Client: The target is a phage tail assembly protein from Paraburkholderia.

Target sequence: MNDFDEEAKKEDPPAELPSEKTIVLRKPITIGAGADQVVYSEITLNEPSVDQIEKFIKKLKGTNEIDAMRYFVALVSGVLPSVIGQMGARDWNDAQEYLQAFFPKSGSPAIGNM

Starting minibinder: HHHHRRRRERERELYRRMVPLYRRYLERFVRDFRRNPERFRRNPRAGERAFERTLDDFERAAEREFGGDEFFPNVLPFFRFMFRVAFFILFYLR

In silico complex, binder last:
Amino acid sequence: MNDFDEEAKKEDPPAELPSEKTIVLRKPITIGAGADQVVYSEITLNEPSVDQIEKFIKKLKGTNEIDAMRYFVALVSGVLPSVIGQMGARDWNDAQEYLQAFFPKSGSPAIGNM
Amino acid sequence: HHHHRRRRERERELYRRMVPLYRRYLERFVRDFRRNPERFRRNPRAGERAFERTLDDFERAAEREFGGDEFFPNVLPFFRFMFRVAFFILFYLR
């Protein structure tokens, strides 16, 4: 694709979030040792389903905010919570930025009628 | 290596220290909401504005108490997200 591809530049529908976000980890995560080692160089987050949001809220009620968020990121990425817990702070914040956008903002005109 | 472990522990400690402050502000809003829910049903924008004020008050209090911590910029966005989740639960899932 060259730099002036007009078909990709401004295609509506606007305001829709991408259905997935791939985060290239600034510091790869290594699990295990020796021949059974697994290395994560990226984490792909998917738009949360209603079921996944419900599970997140149940976890929040049953535990705490920190454990629930780790669990939620694990749910939408398909990666174990123990691996998610090893994400660097900047990568973690990138994940939260993507996911929070699926939750309504207070004070937004669109939020008042949802 | 143990330096990285110590930094992560300090960051995790800030998360833990901010949770009670977050809960105090959210619980105060929930109590006010439960005391007069009809006010918010009649005027959802008033409820949204009151929630925004609560979030703003939390952020100011958090900055006063924790703003000098090197990890504060990394940790604050988590609590903003948690407020967004709380807003969703209170205003959209009831």

Consultant: The structures and binding effects discussed here are computed, so they are plausible estimates rather than measurements.

Client: Summarise the binding consequence of E52R+A86F+Y92L in the binder.

Consultant: Greatly reduced binding is predicted. Binder E52 hydrogen-bonds to the backbone of target G107, whereas arginine only rests against target S106 and G107. Binder F86 gains contact with target L60, and position 92 still meets target P104. The lost bond may matter, since arginine cannot replace glutamate as an acceptor, but no mutation is isolated. The starting design remains the running best.

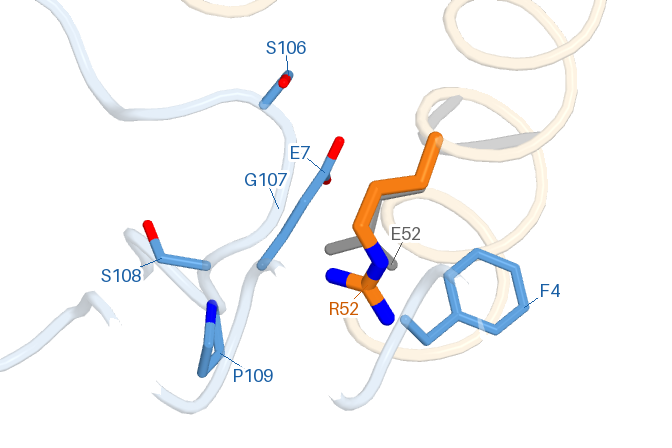
E52R near target S106 and G107, with the old binder laid onto the new pose, the old side chain gray, the new one orange and target residues blue. Here and below, any dashes link polar atoms that lie close in one sampled model; some don't hold up in repeat predictions, and the text doesn't count them.

Client: Were the binder to carry R16M+R45Y+F78Y+M82Y, how would it fare?

Consultant: Likely far worse than the running best, with no reliable placement on the target. Binder R16 and R45 only graze the target, but F78 sits against target E65, I66, M69 and Q96, and binder M82 against target L60 and E65. Two tyrosines may be too bulky or polar for this largely hydrophobic patch.

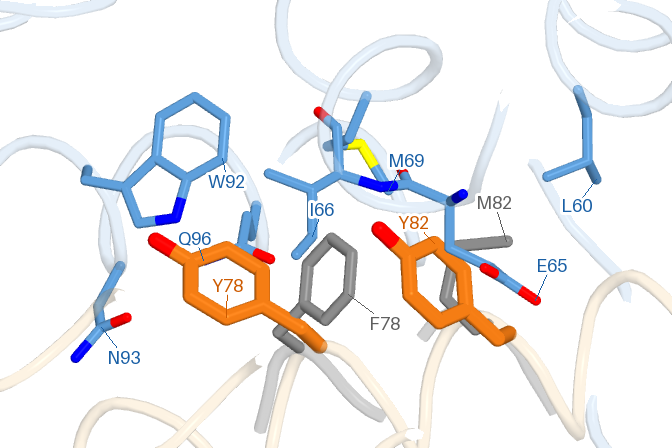
F78Y+M82Y laid onto the earlier pose, near target L60, E65, I66 and M69.

Client: How does R84N+F87G+Y92F change affinity?

Consultant: It is predicted to fall sharply, and the binder shifts. Binder R84 hydrogen-bonds to the backbone of target Q100 and F103, while the shorter asparagine only touches target K105. Glycine gives up binder F87's hold on target P104, K105 and S106, and binder F92 lands by target S106 and I111. Together, these mutations seem to loosen the grip on that target loop.

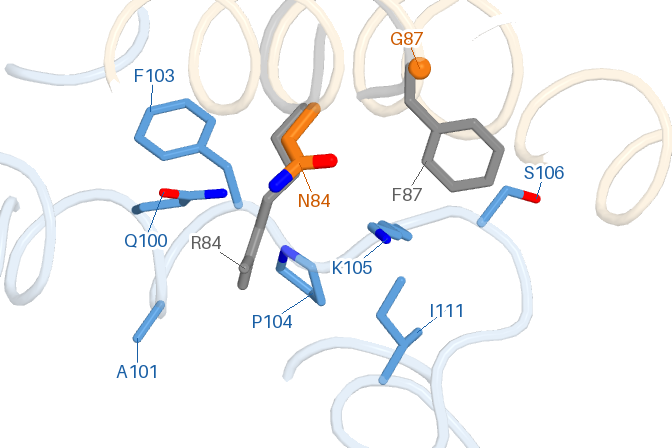
R84N+F87G beside target Q100, F103, P104, K105 and S106.

Client: Does E65R+M82L+Y92F in the binder cost us any binding?

Consultant: No, it is predicted to gain binding. Binder L82 keeps target E65 and trades target L60 for M69, while binder V19 picks up target I66 and binder F78 picks up target W92. Binder F92 stays on target P104, and binder position 65 has no lasting contact either way. Leucine may seat the helices more snugly, though the credit belongs to the set. This candidate becomes the running best.

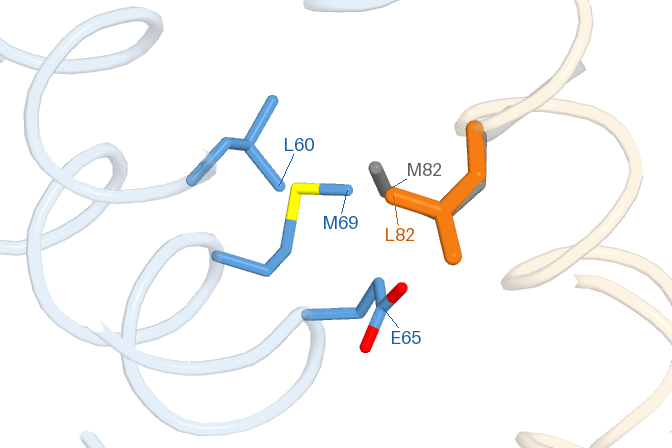
M82L among target L60, E65 and M69.

Client: What is the binding consequence of E11F+Y15Q?

Consultant: Enhanced binding is expected. Binder E11 hardly reaches target A89, whereas phenylalanine lies against both A89 and W92 of the target. Binder position 15 loses its hydrogen bond to that tryptophan, and the glutamine rests on target I66. Binder H4 and R8 also gain target K27 and Q86, respectively. Covering a nonpolar patch plausibly outweighs the lost bond. Both mutations are carried forward.

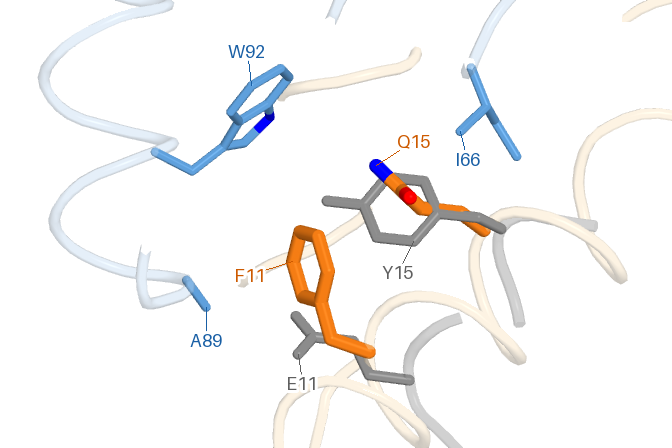
E11F+Y15Q with target I66, A89 and W92.

Client: How would a binder with R23N+F81L compare with the running best?

Consultant: Likely much worse, and no trustworthy complex emerges. Binder R23 forms a salt bridge with target E65, and binder F81 nestles among target M69, F72, Q96, L99, Q100 and F103. Asparagine removes the charge and leucine probably underfills the pocket, so either could be responsible.

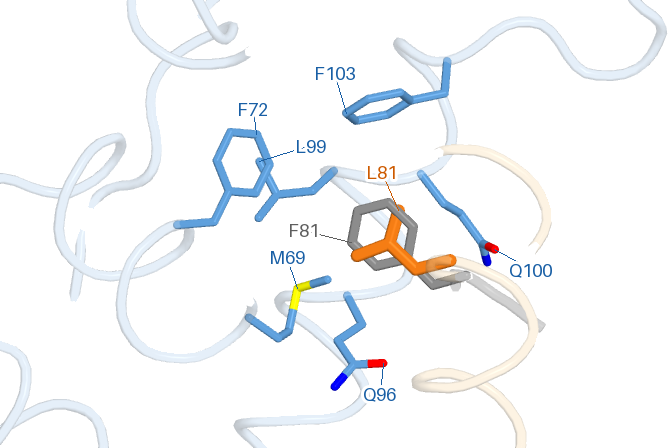
F81L amid target M69, F72, Q96, L99, Q100 and F103.

Client: What does R16E+I89T do to affinity?

Consultant: It lowers predicted affinity. Binder position 16 touches target I66 before and after, so its contacts explain little. Binder I89 leans on target I57, which threonine scarcely reaches, and binder F88 loses that residue too. Thinner hydrophobic cover is a reasonable explanation, though the charge reversal may contribute.

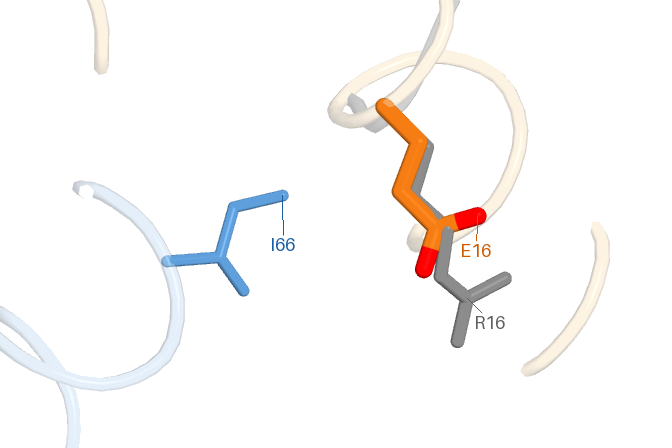
R16E next to target I66.

Client: Is there a binding cost to Q15E+V19L+N74D+R84N?

Consultant: Yes, a heavy loss is predicted. Binder positions 15, 19 and 74 keep their partners, with L19 adding target E65. Binder N84, however, loses the backbone bonds to target Q100 and F103, and binder L82 slips off target M69. The shortened side chain at 84 is a suspect, although the two new negative charges could also hurt.

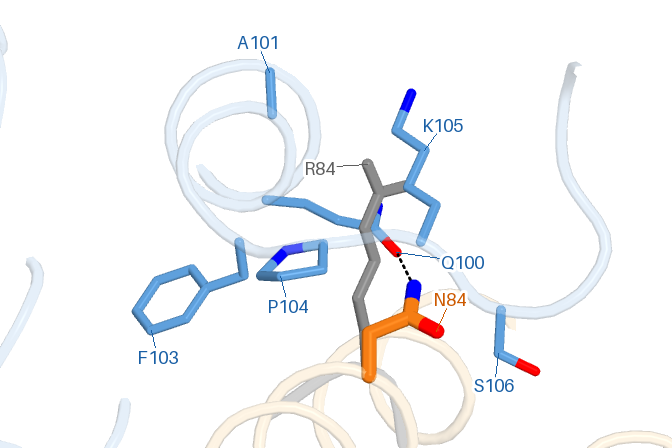
R84N facing target Q100, F103 and K105.

Client: Sum up the effect of R12E+L55R+N74L+F87Y on binding.

Consultant: Modelled binding improves. Binder R55 hydrogen-bonds to target S106, where leucine has no stable contact. Binder Y87 keeps target K105 and S106 and exchanges target I111 for P104. Binder L74 loses target A89 but retains the bond to target N93, which uses the binder's backbone. Binder E12 gives up a bond to the backbone of target G85. A firmer hold around target S106 may outweigh these losses, and all four mutations join the running best.

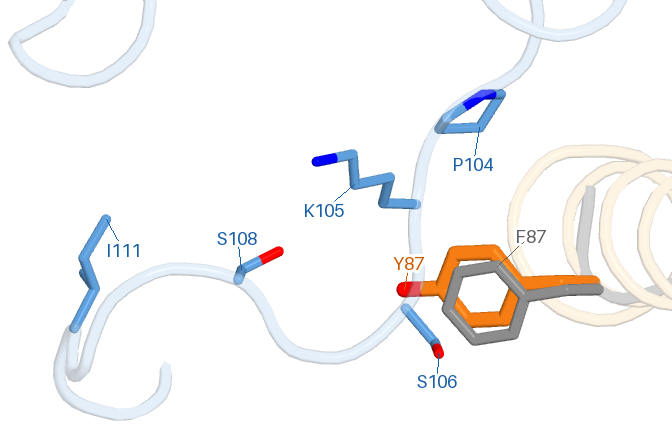
F87Y alongside target P104, K105, S106 and I111.

Client: Were it to carry E12D+P44Q+F78Y+F92R, how would it do?

Consultant: Likely far worse than the running best. Binder Y78 gains hydrogen bonds to the backbone of target E65 and I66 but loses phenylalanine's contacts with target W92 and Q96. Binder R92 still meets target P104, while binder D12 and Q44 make no persistent contact. Both candidates containing F78Y fare badly, suggesting that a hydroxyl is costly to bury here even when it finds partners.

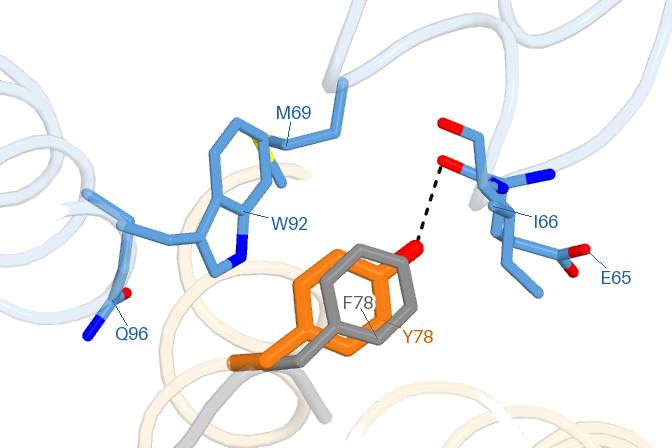
F78Y among target E65, I66, M69, W92 and Q96.

Client: How does affinity respond to R16G+R23L+R84L?

Consultant: It is expected to drop steeply, and the binder finds no convincing position. Binder R16 rests on target I66, binder R23 pairs with target E65, and binder R84 bonds to the backbone of target Q100 and F103. Leucine side chains can make neither polar link, and glycine may also destabilise the first helix.

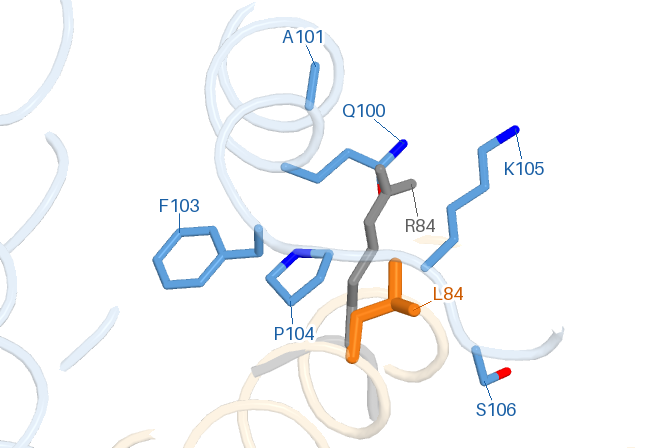
R84L laid onto the earlier pose, near target Q100, F103 and K105.

Client: Do we give up any binding with Q15W+F81T+R84Y?

Consultant: Yes, a great deal by prediction, and the bound arrangement becomes uncertain. Threonine is probably too small and polar to replace binder F81 against target M69, L99 and F103. Tyrosine lacks the charged, hydrogen-donating tip of binder R84, and tryptophan at binder position 15 adds bulk beside target I66. Their effects cannot be separated.

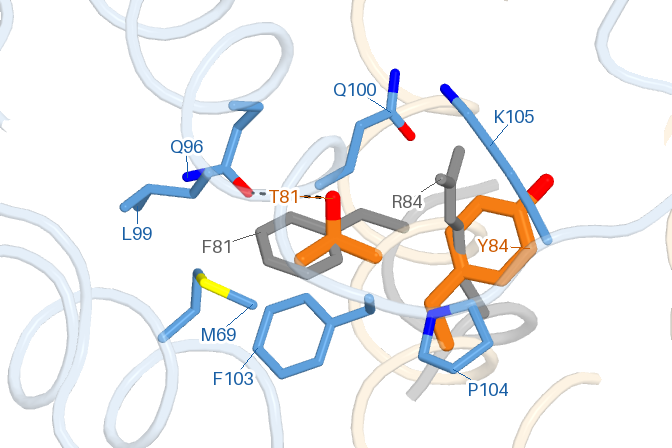
F81T+R84Y with target M69, L99, Q100, F103 and K105.

Client: Summarise what Y22N+V85W means for binding.

Consultant: Much weaker binding is predicted, without a dependable model of the complex. Binder V85 fits against target F56 and F103, where tryptophan may simply lack room. Shrinking binder Y22 could also remove its contact with target E65.

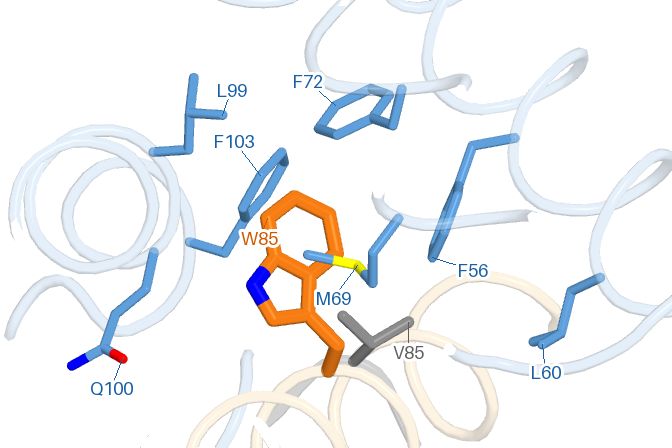
V85W near target F56, L60, M69 and F103.

Client: How would E12N+R84E+F88V fare against the running best?

Consultant: Likely worse. Binder F88 spans target I57, F103 and P104, but valine reaches only the proline. Binder E84 still hydrogen-bonds to target Q100 yet loses target F103, and binder N12 has no regular partner. Reduced coverage of target F103 from both positions may account for the decline.

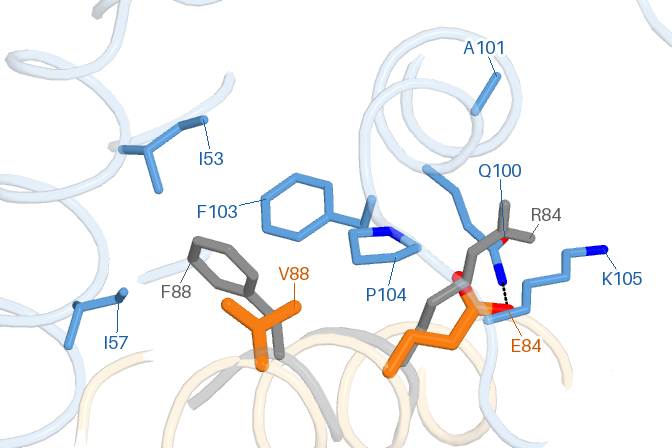
R84E+F88V beside target I57, Q100, F103 and P104.

Client: How does R8Q+L74T+F81D+F88R alter affinity?

Consultant: Computed affinity falls greatly, and no credible binding mode remains. Binder R8 touches target Q86 and binder L74 bonds through its backbone to target N93, but the likelier trouble is the loss of binder F81 and F88. Both cover target F103 and its nonpolar neighbours, where charged replacements would shed water with little compensation.

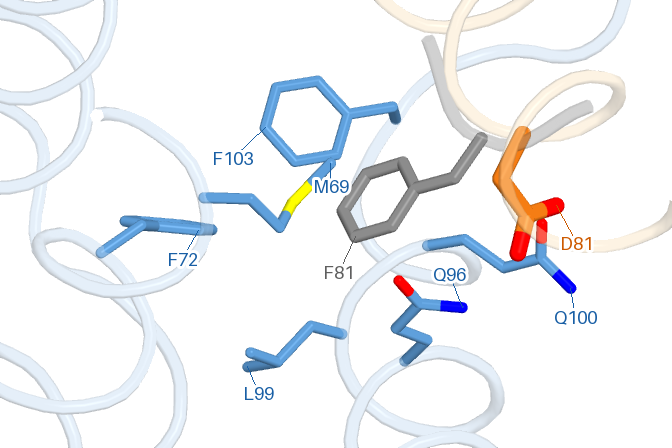
F81D laid onto the earlier pose, amid target M69, F72, L99 and F103.

Client: Does R84N+Y87F+F92Y cost anything in binding?

Consultant: Yes, binding is predicted to weaken. Binder N84 manages a hydrogen bond to target Q100 but loses target F103 and K105. Binder F87 lets go of target P104, which binder Y92 still touches. The loss is smaller than in the other R84N candidates, so their accompanying mutations or backgrounds probably matter too.

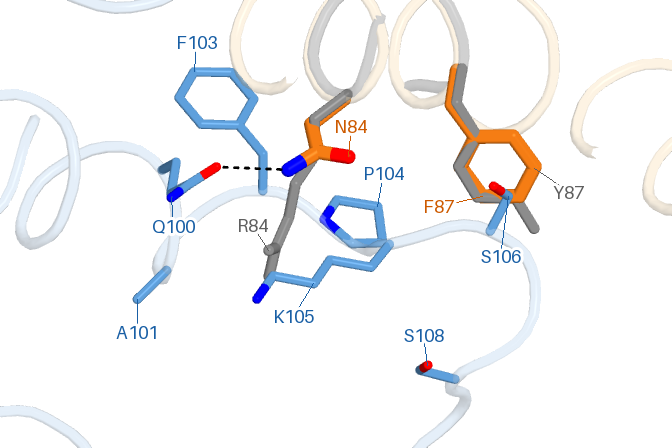
R84N+Y87F by target Q100, F103, P104, K105 and S106.

Client: What is the consequence for binding of Q15M+R16E+R84Y?

Consultant: Reduced binding is expected. Binder M15 adds contact with target W92, and binder E16 stays on target I66. Binder Y84 lies against target Q100 and K105 without arginine's backbone bonds, and binder L82 loses target M69. Packing alone seems a poor substitute for those bonds, though R16E also appears in an earlier weakened candidate.

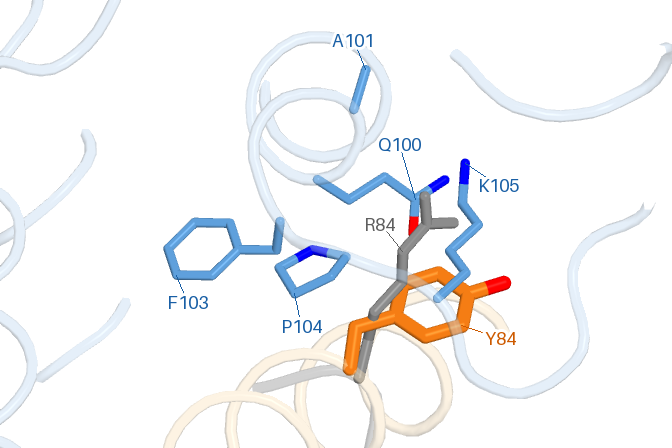
R84Y next to target Q100, F103 and K105.

Client: Which design is best overall?

Consultant: The one combining E65R+M82L+Y92F, E11F+Y15Q and R12E+L55R+N74L+F87Y. It is predicted to bind far better than the start, with a confidently modelled interface.

Final sequence: HHHHRRRRERFEELQRRMVPLYRRYLERFVRDFRRNPERFRRNPRAGERAFERTRDDFERAAERRFGGDEFFPLVLPFFRFLFRVAYFILFFLR

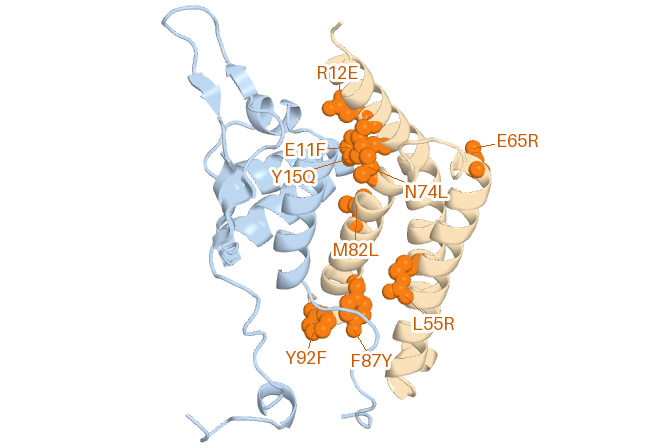
The whole final complex, with the target pale blue, the binder pale orange and side chains that differ from the start as orange spheres.

Client: What does this target want from a binder?

Consultant: The predictions favor a hydrophobic face on the binder's fourth helix: phenylalanines at 78, 81 and 88, with aliphatic L82, V85 and I89. These cover target F56, I57, I66, M69, W92, L99 and F103. At the edges, they favor binder F11 against target A89 and W92, and aromatic binder residues 87 and 92 by target P104.

Around that core, they favor long polar side chains: binder R84 reaching the backbone of target Q100 and F103, binder R23 pairing with target E65, and binder E52 and R55 bonding to target S106.

They disfavor smaller or charged residues at binder positions 81 and 88, a hydroxyl at 78, great bulk at 85, and replacing the arginines at 16, 23 or 84. Because every candidate combines mutations, each of these preferences remains an inference.